Side-chain swaps in an antibody Fv modelled against a Herpetosiphon response regulator receiver protein

The starting design was an antibody Fv that sat against helices and adjoining loops of a response regulator receiver protein from Herpetosiphon. All structures were predicted, and the binding outcomes were computed from them rather than measured.

Target sequence, possibly one domain of the protein: MSTIVAYVPDLMFGVRVRDVLQQLGYQALVADSLAAAQQALAPDLALLIVDLRGETTATSALVKAAKALDPNLPVLAFGSHVDVERQKAAREAGCDKVVANSKFSSDLPGLIATLVRQPSAS

Starting design: VH: QVQLVQSGAEVKKPGSSVKVSCKASGYTSEVYLDSWVRQAPGQGLEYLGYILPLIGYINYNEKFKGRVTITADKSTSTAYMELSSLRSEDTAVYYCARFYFDVARGFYFAVWGQGTMVTVSS VL: DVVMTQSPLSLPVTLGQPASISCRSSQSLVGRNGDNVLNWFQQRPGQSPRRLIYKASNRDSGVPDRFSGSGSGTDFTLKISRVEAEDVGVYYCMQSLTAPYTFGQGTKLEIK

The predicted pose of the binder on its target:
């Protein structure tokens, strides 16, 4: 499985995220709405990426649903480093890593390398 | 406390369809999935599929794919299972079961409906 | 599909004695976070199933202390330390790591 789903509502940034993911060899499903991200969820994804700027209850529900669908799915969230409550809620919902916007922008390939384990070949 | 109440017993002819409902009381915004399981007389439990209503994701047991349809109506807190092209070996008690999820405990709480007897006879 | 195999399929027990039920899976049930995603259900005569154990060893709400689960990987055990009359029924293991979720054949516990 080599598909990554990303909720990134900023269209220009979403294109950059897609390009990085494709460069790394993944199929990138970059959604600009939570509804589209929800529809892309499946149990065989390599990673879920979540922009935390959405309403906290809705982004937490997305993460929890993804973990319910596949408890092994790594989830990377990013958002403002000063919004301690959003970061805490993301970790409580099940995000495996929560980083600041600047870290996400500067080091997405490194974050993916840390989070995406190669599952057993089948 | 959440209770699941299923629709009443049904007697069906071979080749017809049955639709069993499962209504939850005490609706909540918590993440859950609704699973469908059946039990033929004197037999063990057999999984049919589940729905994760928040995102509309459905999984079917391949044995029943093509004959089973699982849906949910969030506005009435009701899940449905429809089994088509009924045969005498489909005679069973059909159960819905709801599994609640959080990251720390996984699927930590399960509630079962009372069961719906479906009898398929000529 | 993950095959779940229970042993024994019939378990006559004297009241007050311990009981032990084995469940083996055809694949490891260990998730990425190290949890064993194995459930035990009890079905009393004429009733819906009730979950006893989740994640191999955690008792569900309201389940008496005499029930305990153990095991990891592919081998799991449900134990009842002192069997009571209300424990009569059929016990199922179920894996919920990978869809389709699958059950063992069931173990019928009877008082002899």

HC and LC mark residues of the binder's heavy and light chains, and unprefixed residues belong to the target. Numbering runs sequentially along each chain and follows no antibody scheme.

The heavy chain covered a target helix, with HC V31 of CDR-H1 against K64. In CDR-H2, HC L52 lay on A65 and L69, HC L54 on A61, HC I55 on Q38 and L41, and HC Y57 on P43 and L69. In CDR-H3, HC F101 met K67 and A68, HC F107 met A68, and HC V103 reached K67, A93 and G94. LC R32 of CDR-L1 rested on loop residues N72 and P74 and made a backbone hydrogen bond with N72, close to the like charge of R117. Each variant was built on and compared with the best design so far, called the template.

(1) The variant carrying HC F101→Q and LC R32→L was classified as reducing predicted affinity. It could not be placed reliably on the target, so its contacts were unknown. Glutamine removed the ring that covered K67 and A68, and leucine removed the long polar side chain beside N72. Either loss may have mattered, and the starting design remained the template.

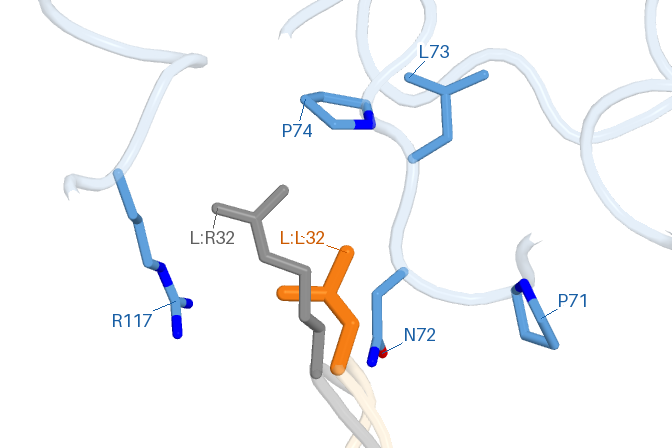
LC R32→L overlaid on the template's pose near N72, P74 and R117, with the old side chain gray, the new one orange and target residues blue. Dashes in these pictures mark polar contacts in a single prediction; the text follows the consensus of the predictions, so the two can differ.

(2) Relative to the template, HC F101→L with LC R32→M made the predicted interaction weaker. Again no dependable pose emerged. Leucine preserved hydrophobicity and methionine preserved flexibility, but together they apparently could not replace an aromatic face and a charged tip. Neither swap was kept.

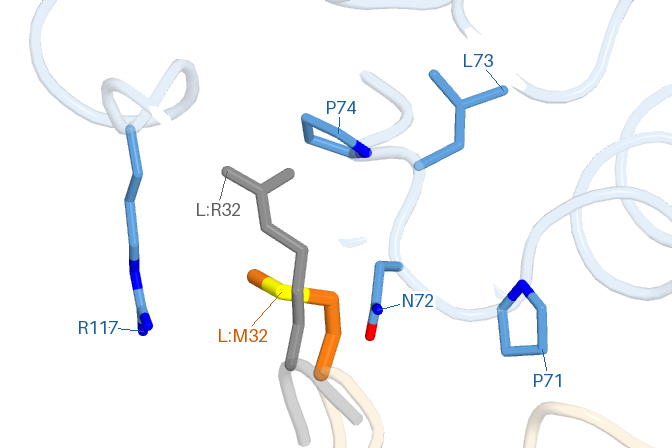
LC R32→M overlaid on the template's pose near N72, P74 and R117.

(3) Grafting HC I55→T onto the template improved its modelled grip on the target. Threonine still touched Q38 and L41, and neighbouring HC L54 gained contact with Q38. A smaller, more polar side chain may have suited the glutamine and let the loop settle closer. This variant became the template.

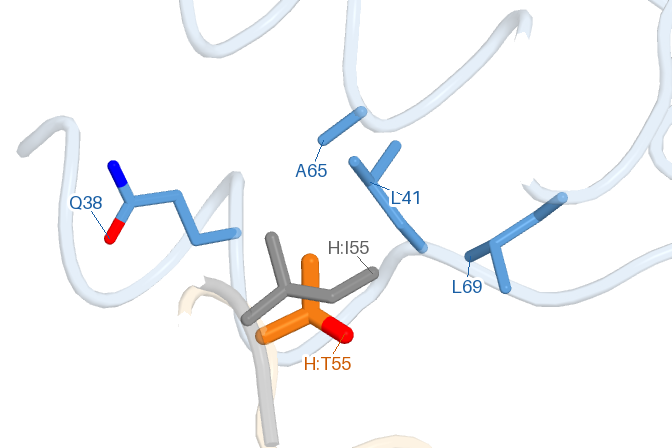
HC I55→T with Q38, L41, A65 and L69.

(4) The model indicated that HC F101→Y with LC G31→S greatly strengthened the interface. Tyrosine lay against K64, K67 and A68, as phenylalanine had in the template, and its hydroxyl plausibly suited a site flanked by lysines. LC G31 had only grazed N72, while serine grazed P71 as well and may have stiffened CDR-L1. Elsewhere, LC R32 gained a salt bridge to D96, HC Y50 came to rest on L69, and HC T55 lost L41. The gain could not be assigned to either swap alone, and both were carried forward.

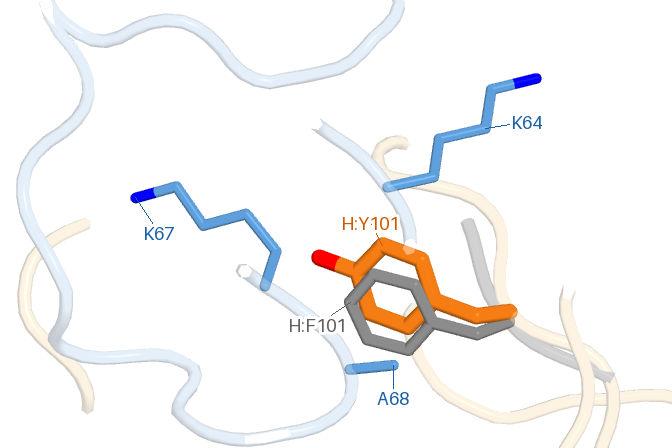
HC F101→Y with K64, K67 and A68.

(5) HC L54→G was expected to weaken binding sharply. Leucine had spanned Q38 and A61, whereas the glycine variant had no well-defined position on the target. Removing the side chain probably cost that packing and made CDR-H2 more flexible. The template kept its leucine.

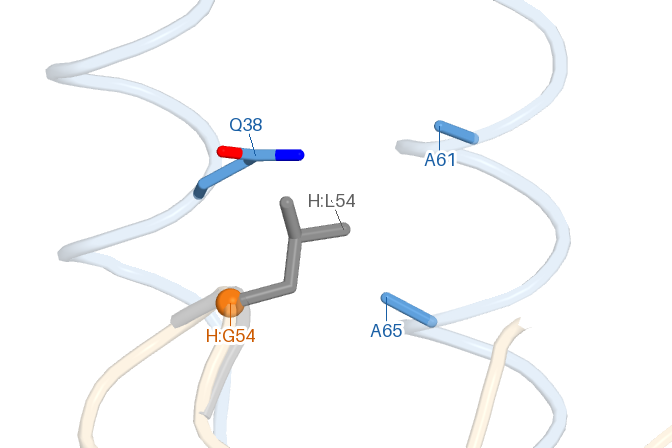
HC L54→G with Q38, A61 and A65.

(6) After HC Y50→L and LC S31→R, the binder was predicted to hold the target far more loosely than the template did. HC Y50 had reached L69, but the shorter leucine made no consistent contact. LC R31 pressed on P71, which serine had only brushed, while the salt bridge from LC R32 to D96 and the contact of HC Y57 with A42 disappeared. The added arginine may have disturbed its like-charged neighbour, although its effect was not separable from the loss of tyrosine. Both swaps were dropped.

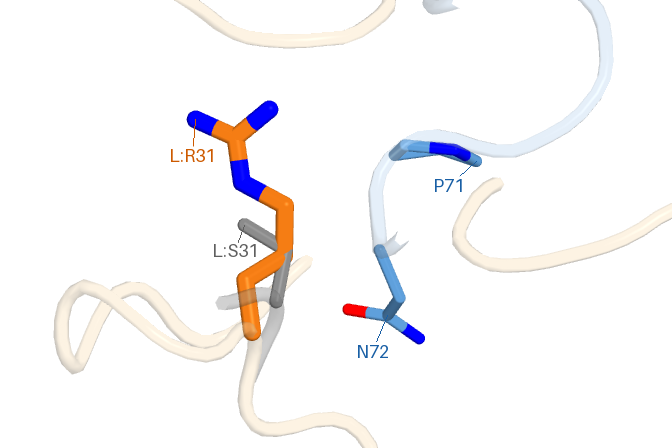
LC S31→R with P71 and N72.

(7) The single swap LC R32→Q was classified as lowering computed affinity. Glutamine retained the packing on N72 and P74 and the backbone hydrogen bonds involving N72 and L115, but lacked the salt bridge to D96. This comparison suggested that the positive charge was useful in itself, even with basic target residues nearby. The template was unchanged.

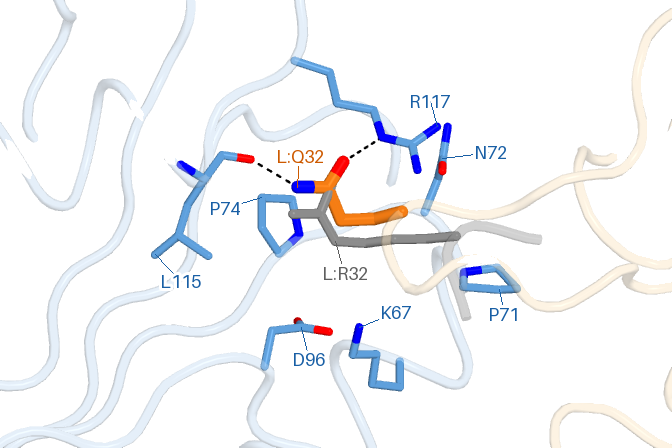
LC R32→Q with N72, P74, D96 and L115.

(8) Compared with the template, HC L52→Y with LC V30→E made the modelled interaction much weaker. No trustworthy pose was obtained. HC L52 had fitted against A65 and L69, where a rigid aromatic ring may have been too bulky. LC V30 had made no regular target contact, though a new negative charge there could have altered CDR-L1. Neither swap was retained.

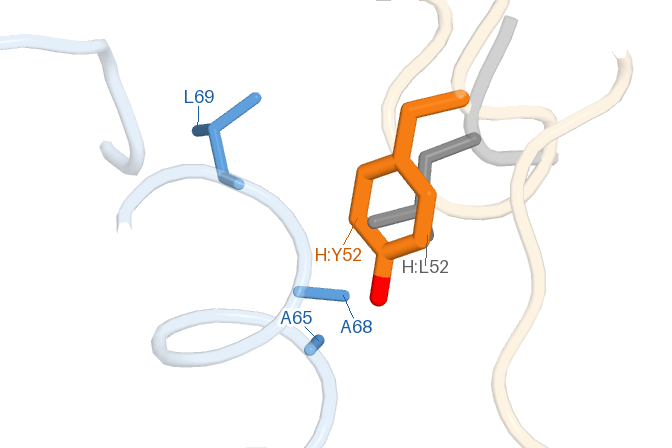
HC L52→Y with A65, A68 and L69.

(9) Introducing LC R32→W into the template greatly loosened its predicted grip. Arginine had engaged N72, P74, D96 and L115, whereas the placement of the tryptophan variant was uncertain. The penalty exceeded that for glutamine, suggesting that the broad indole both gave up the charge and fitted poorly where a slender polar chain had lain. Arginine stayed.

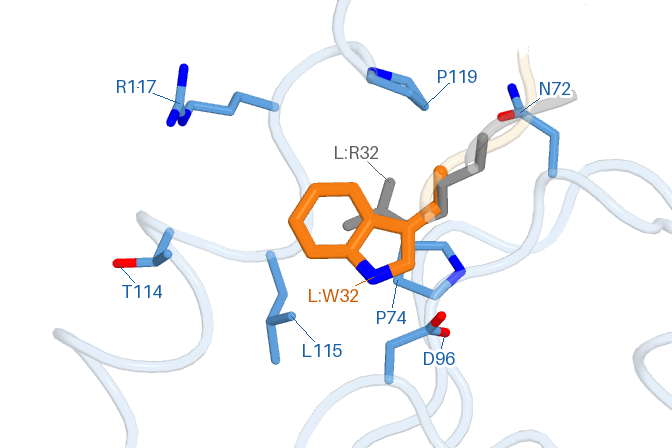
LC R32→W with N72, P74, D96, L115 and R117.

(10) According to the model, HC Y50→V with LC R32→N severely weakened the interface. The new contacts could not be established. Valine was probably too short to reach L69 as tyrosine had, and asparagine lacked the charge to pair with D96 and perhaps the length to reach the L115 backbone. Their separate effects were unresolved, and the template stood.

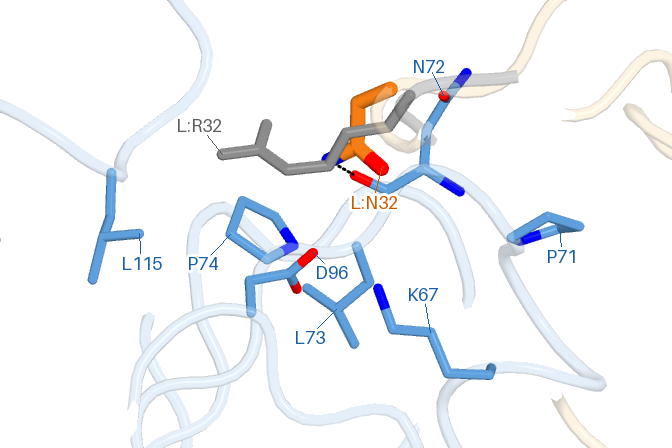
LC R32→N with N72, P74, D96 and L115.

(11) HC V31→S with HC Y101→A was expected to weaken binding substantially. In the template, HC V31 had covered A61, K64 and A65, and HC Y101 had continued along the same helix over K64, K67 and A68. The variant gave no reliable pose, but shrinking both side chains presumably left much of this surface uncovered. The pair was discarded.

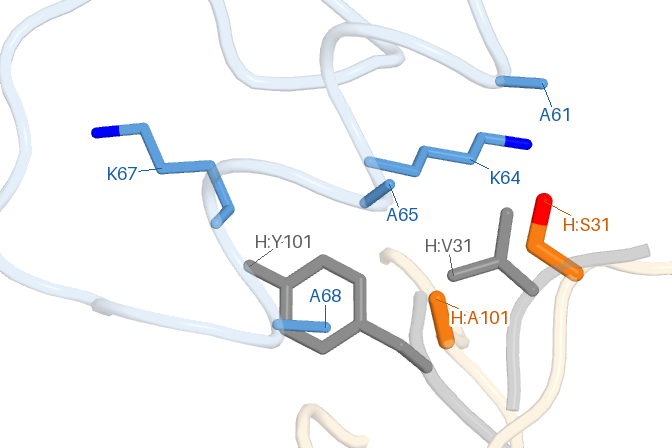
HC V31→S and HC Y101→A overlaid on the template's pose near A61, K64, A65, K67 and A68.

(12) After HC V31→W, the binder's computed hold on the target was much looser than the template's. Its position was again poorly defined. Valine had sat against A61, K64 and A65, where the small alanines allow close approach to the helix, so tryptophan probably crowded the surfaces apart. Valine was retained.

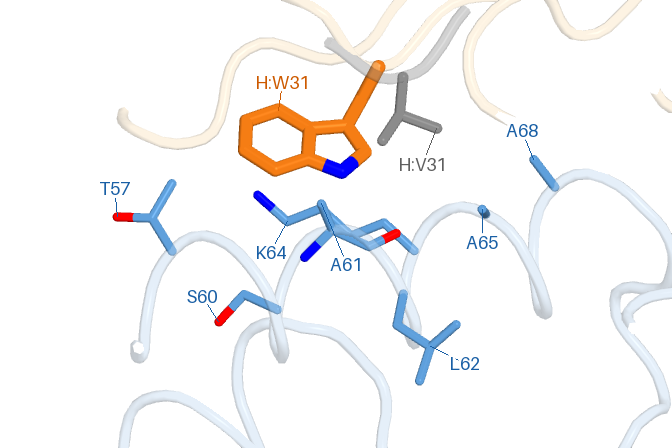
HC V31→W overlaid on the template's pose near S60, A61, K64 and A65.

(13) The combination of HC T55→I and LC V30→I was classified as strongly reducing predicted affinity. HC I55 touched L41 as well as Q38, but HC L54 lost Q38, reversing the shift seen in variant 3. LC I30, like the valine, made no lasting target contact, and LC R32 now lay near the like charge of K67. The direction agreed with the earlier preference for HC T55, although an indirect effect of the LC swap could have added to the loss. Neither was kept.

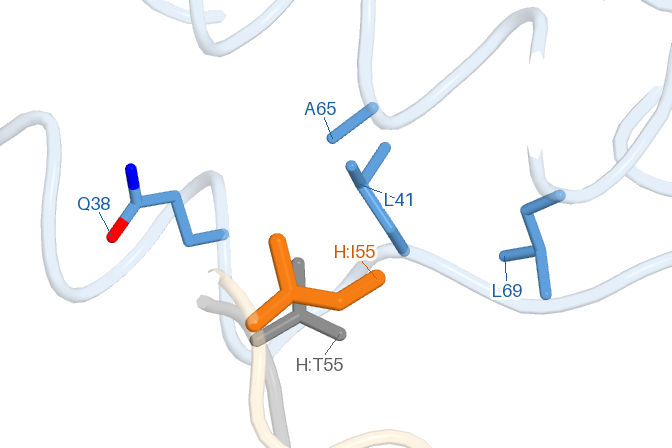
HC T55→I with Q38, L41, A65 and L69.

(14) Relative to the template, HC P53→T made the predicted interaction neither appreciably stronger nor weaker. Neither residue contacted the target consistently, which may explain the tolerance at this CDR-H2 position. HC Y101 lost its contact with K67 at no evident cost. The template kept proline.

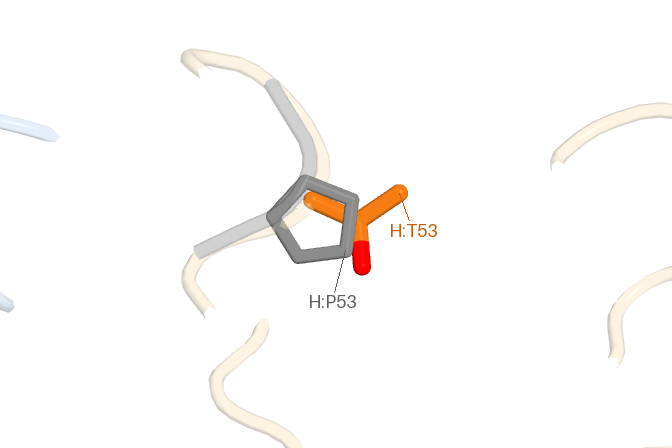
HC P53→T, with no target residue near enough to be drawn.

(15) Grafting HC L52→M and HC V103→N onto the template improved its predicted grip. Methionine kept leucine's contacts with A65 and L69 and added A68, perhaps because its flexible chain could follow the helix surface. HC V103 had leaned on E92, A93 and G94; asparagine stayed on A93 and G94 and hydrogen-bonded to the E92 backbone. An amide plausibly suited this helix end, where backbone carbonyls are often free to accept a bond. HC T55 also regained L41. Both swaps were carried forward, with their individual shares unknown.

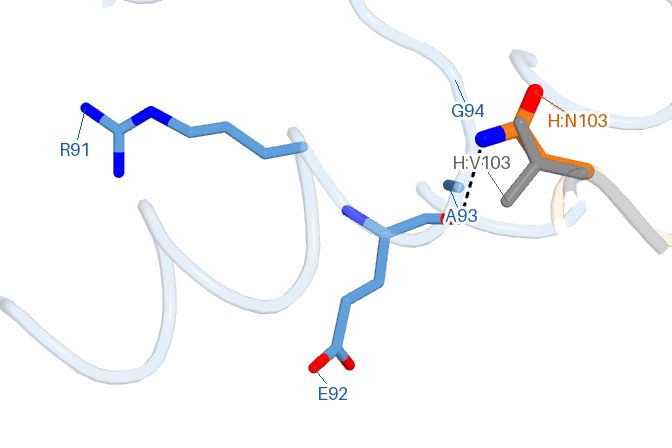
HC V103→N with R91, E92, A93 and G94.

Variant 15 was the best design overall, with a confidently modelled interface and far better predicted binding than the start. It carried HC L52→M, HC I55→T, HC F101→Y, HC V103→N and LC G31→S.

Final design: VH: QVQLVQSGAEVKKPGSSVKVSCKASGYTSEVYLDSWVRQAPGQGLEYLGYIMPLTGYINYNEKFKGRVTITADKSTSTAYMELSSLRSEDTAVYYCARFYYDNARGFYFAVWGQGTMVTVSS VL: DVVMTQSPLSLPVTLGQPASISCRSSQSLVSRNGDNVLNWFQQRPGQSPRRLIYKASNRDSGVPDRFSGSGSGTDFTLKISRVEAEDVGVYYCMQSLTAPYTFGQGTKLEIK

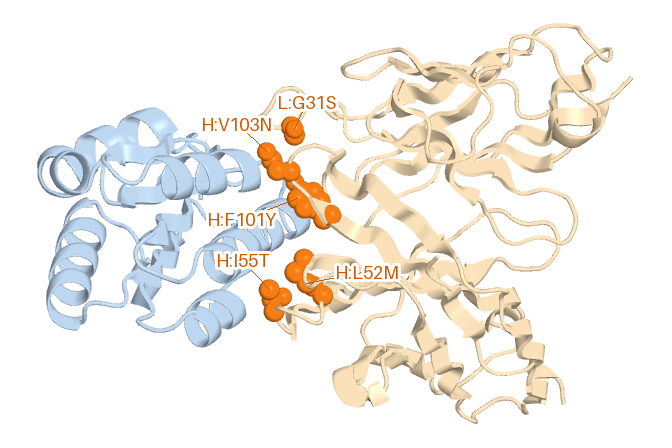
The whole final complex, with the target pale blue, the binder pale orange and side chains that differ from the start as orange spheres.

Overall, the predictions favored closely sized, largely nonpolar cover for the helix from A61 to L69 and for nearby Q38. This meant a compact valine at HC 31, leucine rather than glycine at HC 54, and threonine rather than isoleucine at HC 55. Paired swaps gave less direct support for tyrosines at HC 50 and HC 101, a flexible methionine at HC 52, a hydrogen-bonding asparagine at HC 103 and a small serine at LC 31. HC Y57, HC F107 and LC L97, the last resting on P71, also belonged to the final interface but were never varied. At LC 32, the predictions favored arginine, long enough to lie along N72 and P74 and charged to pair with D96. They disfavored neutral replacements there, tryptophan at HC 31 or LC 32, and combinations that removed the ring at HC 50 or HC 101 or added one at HC 52.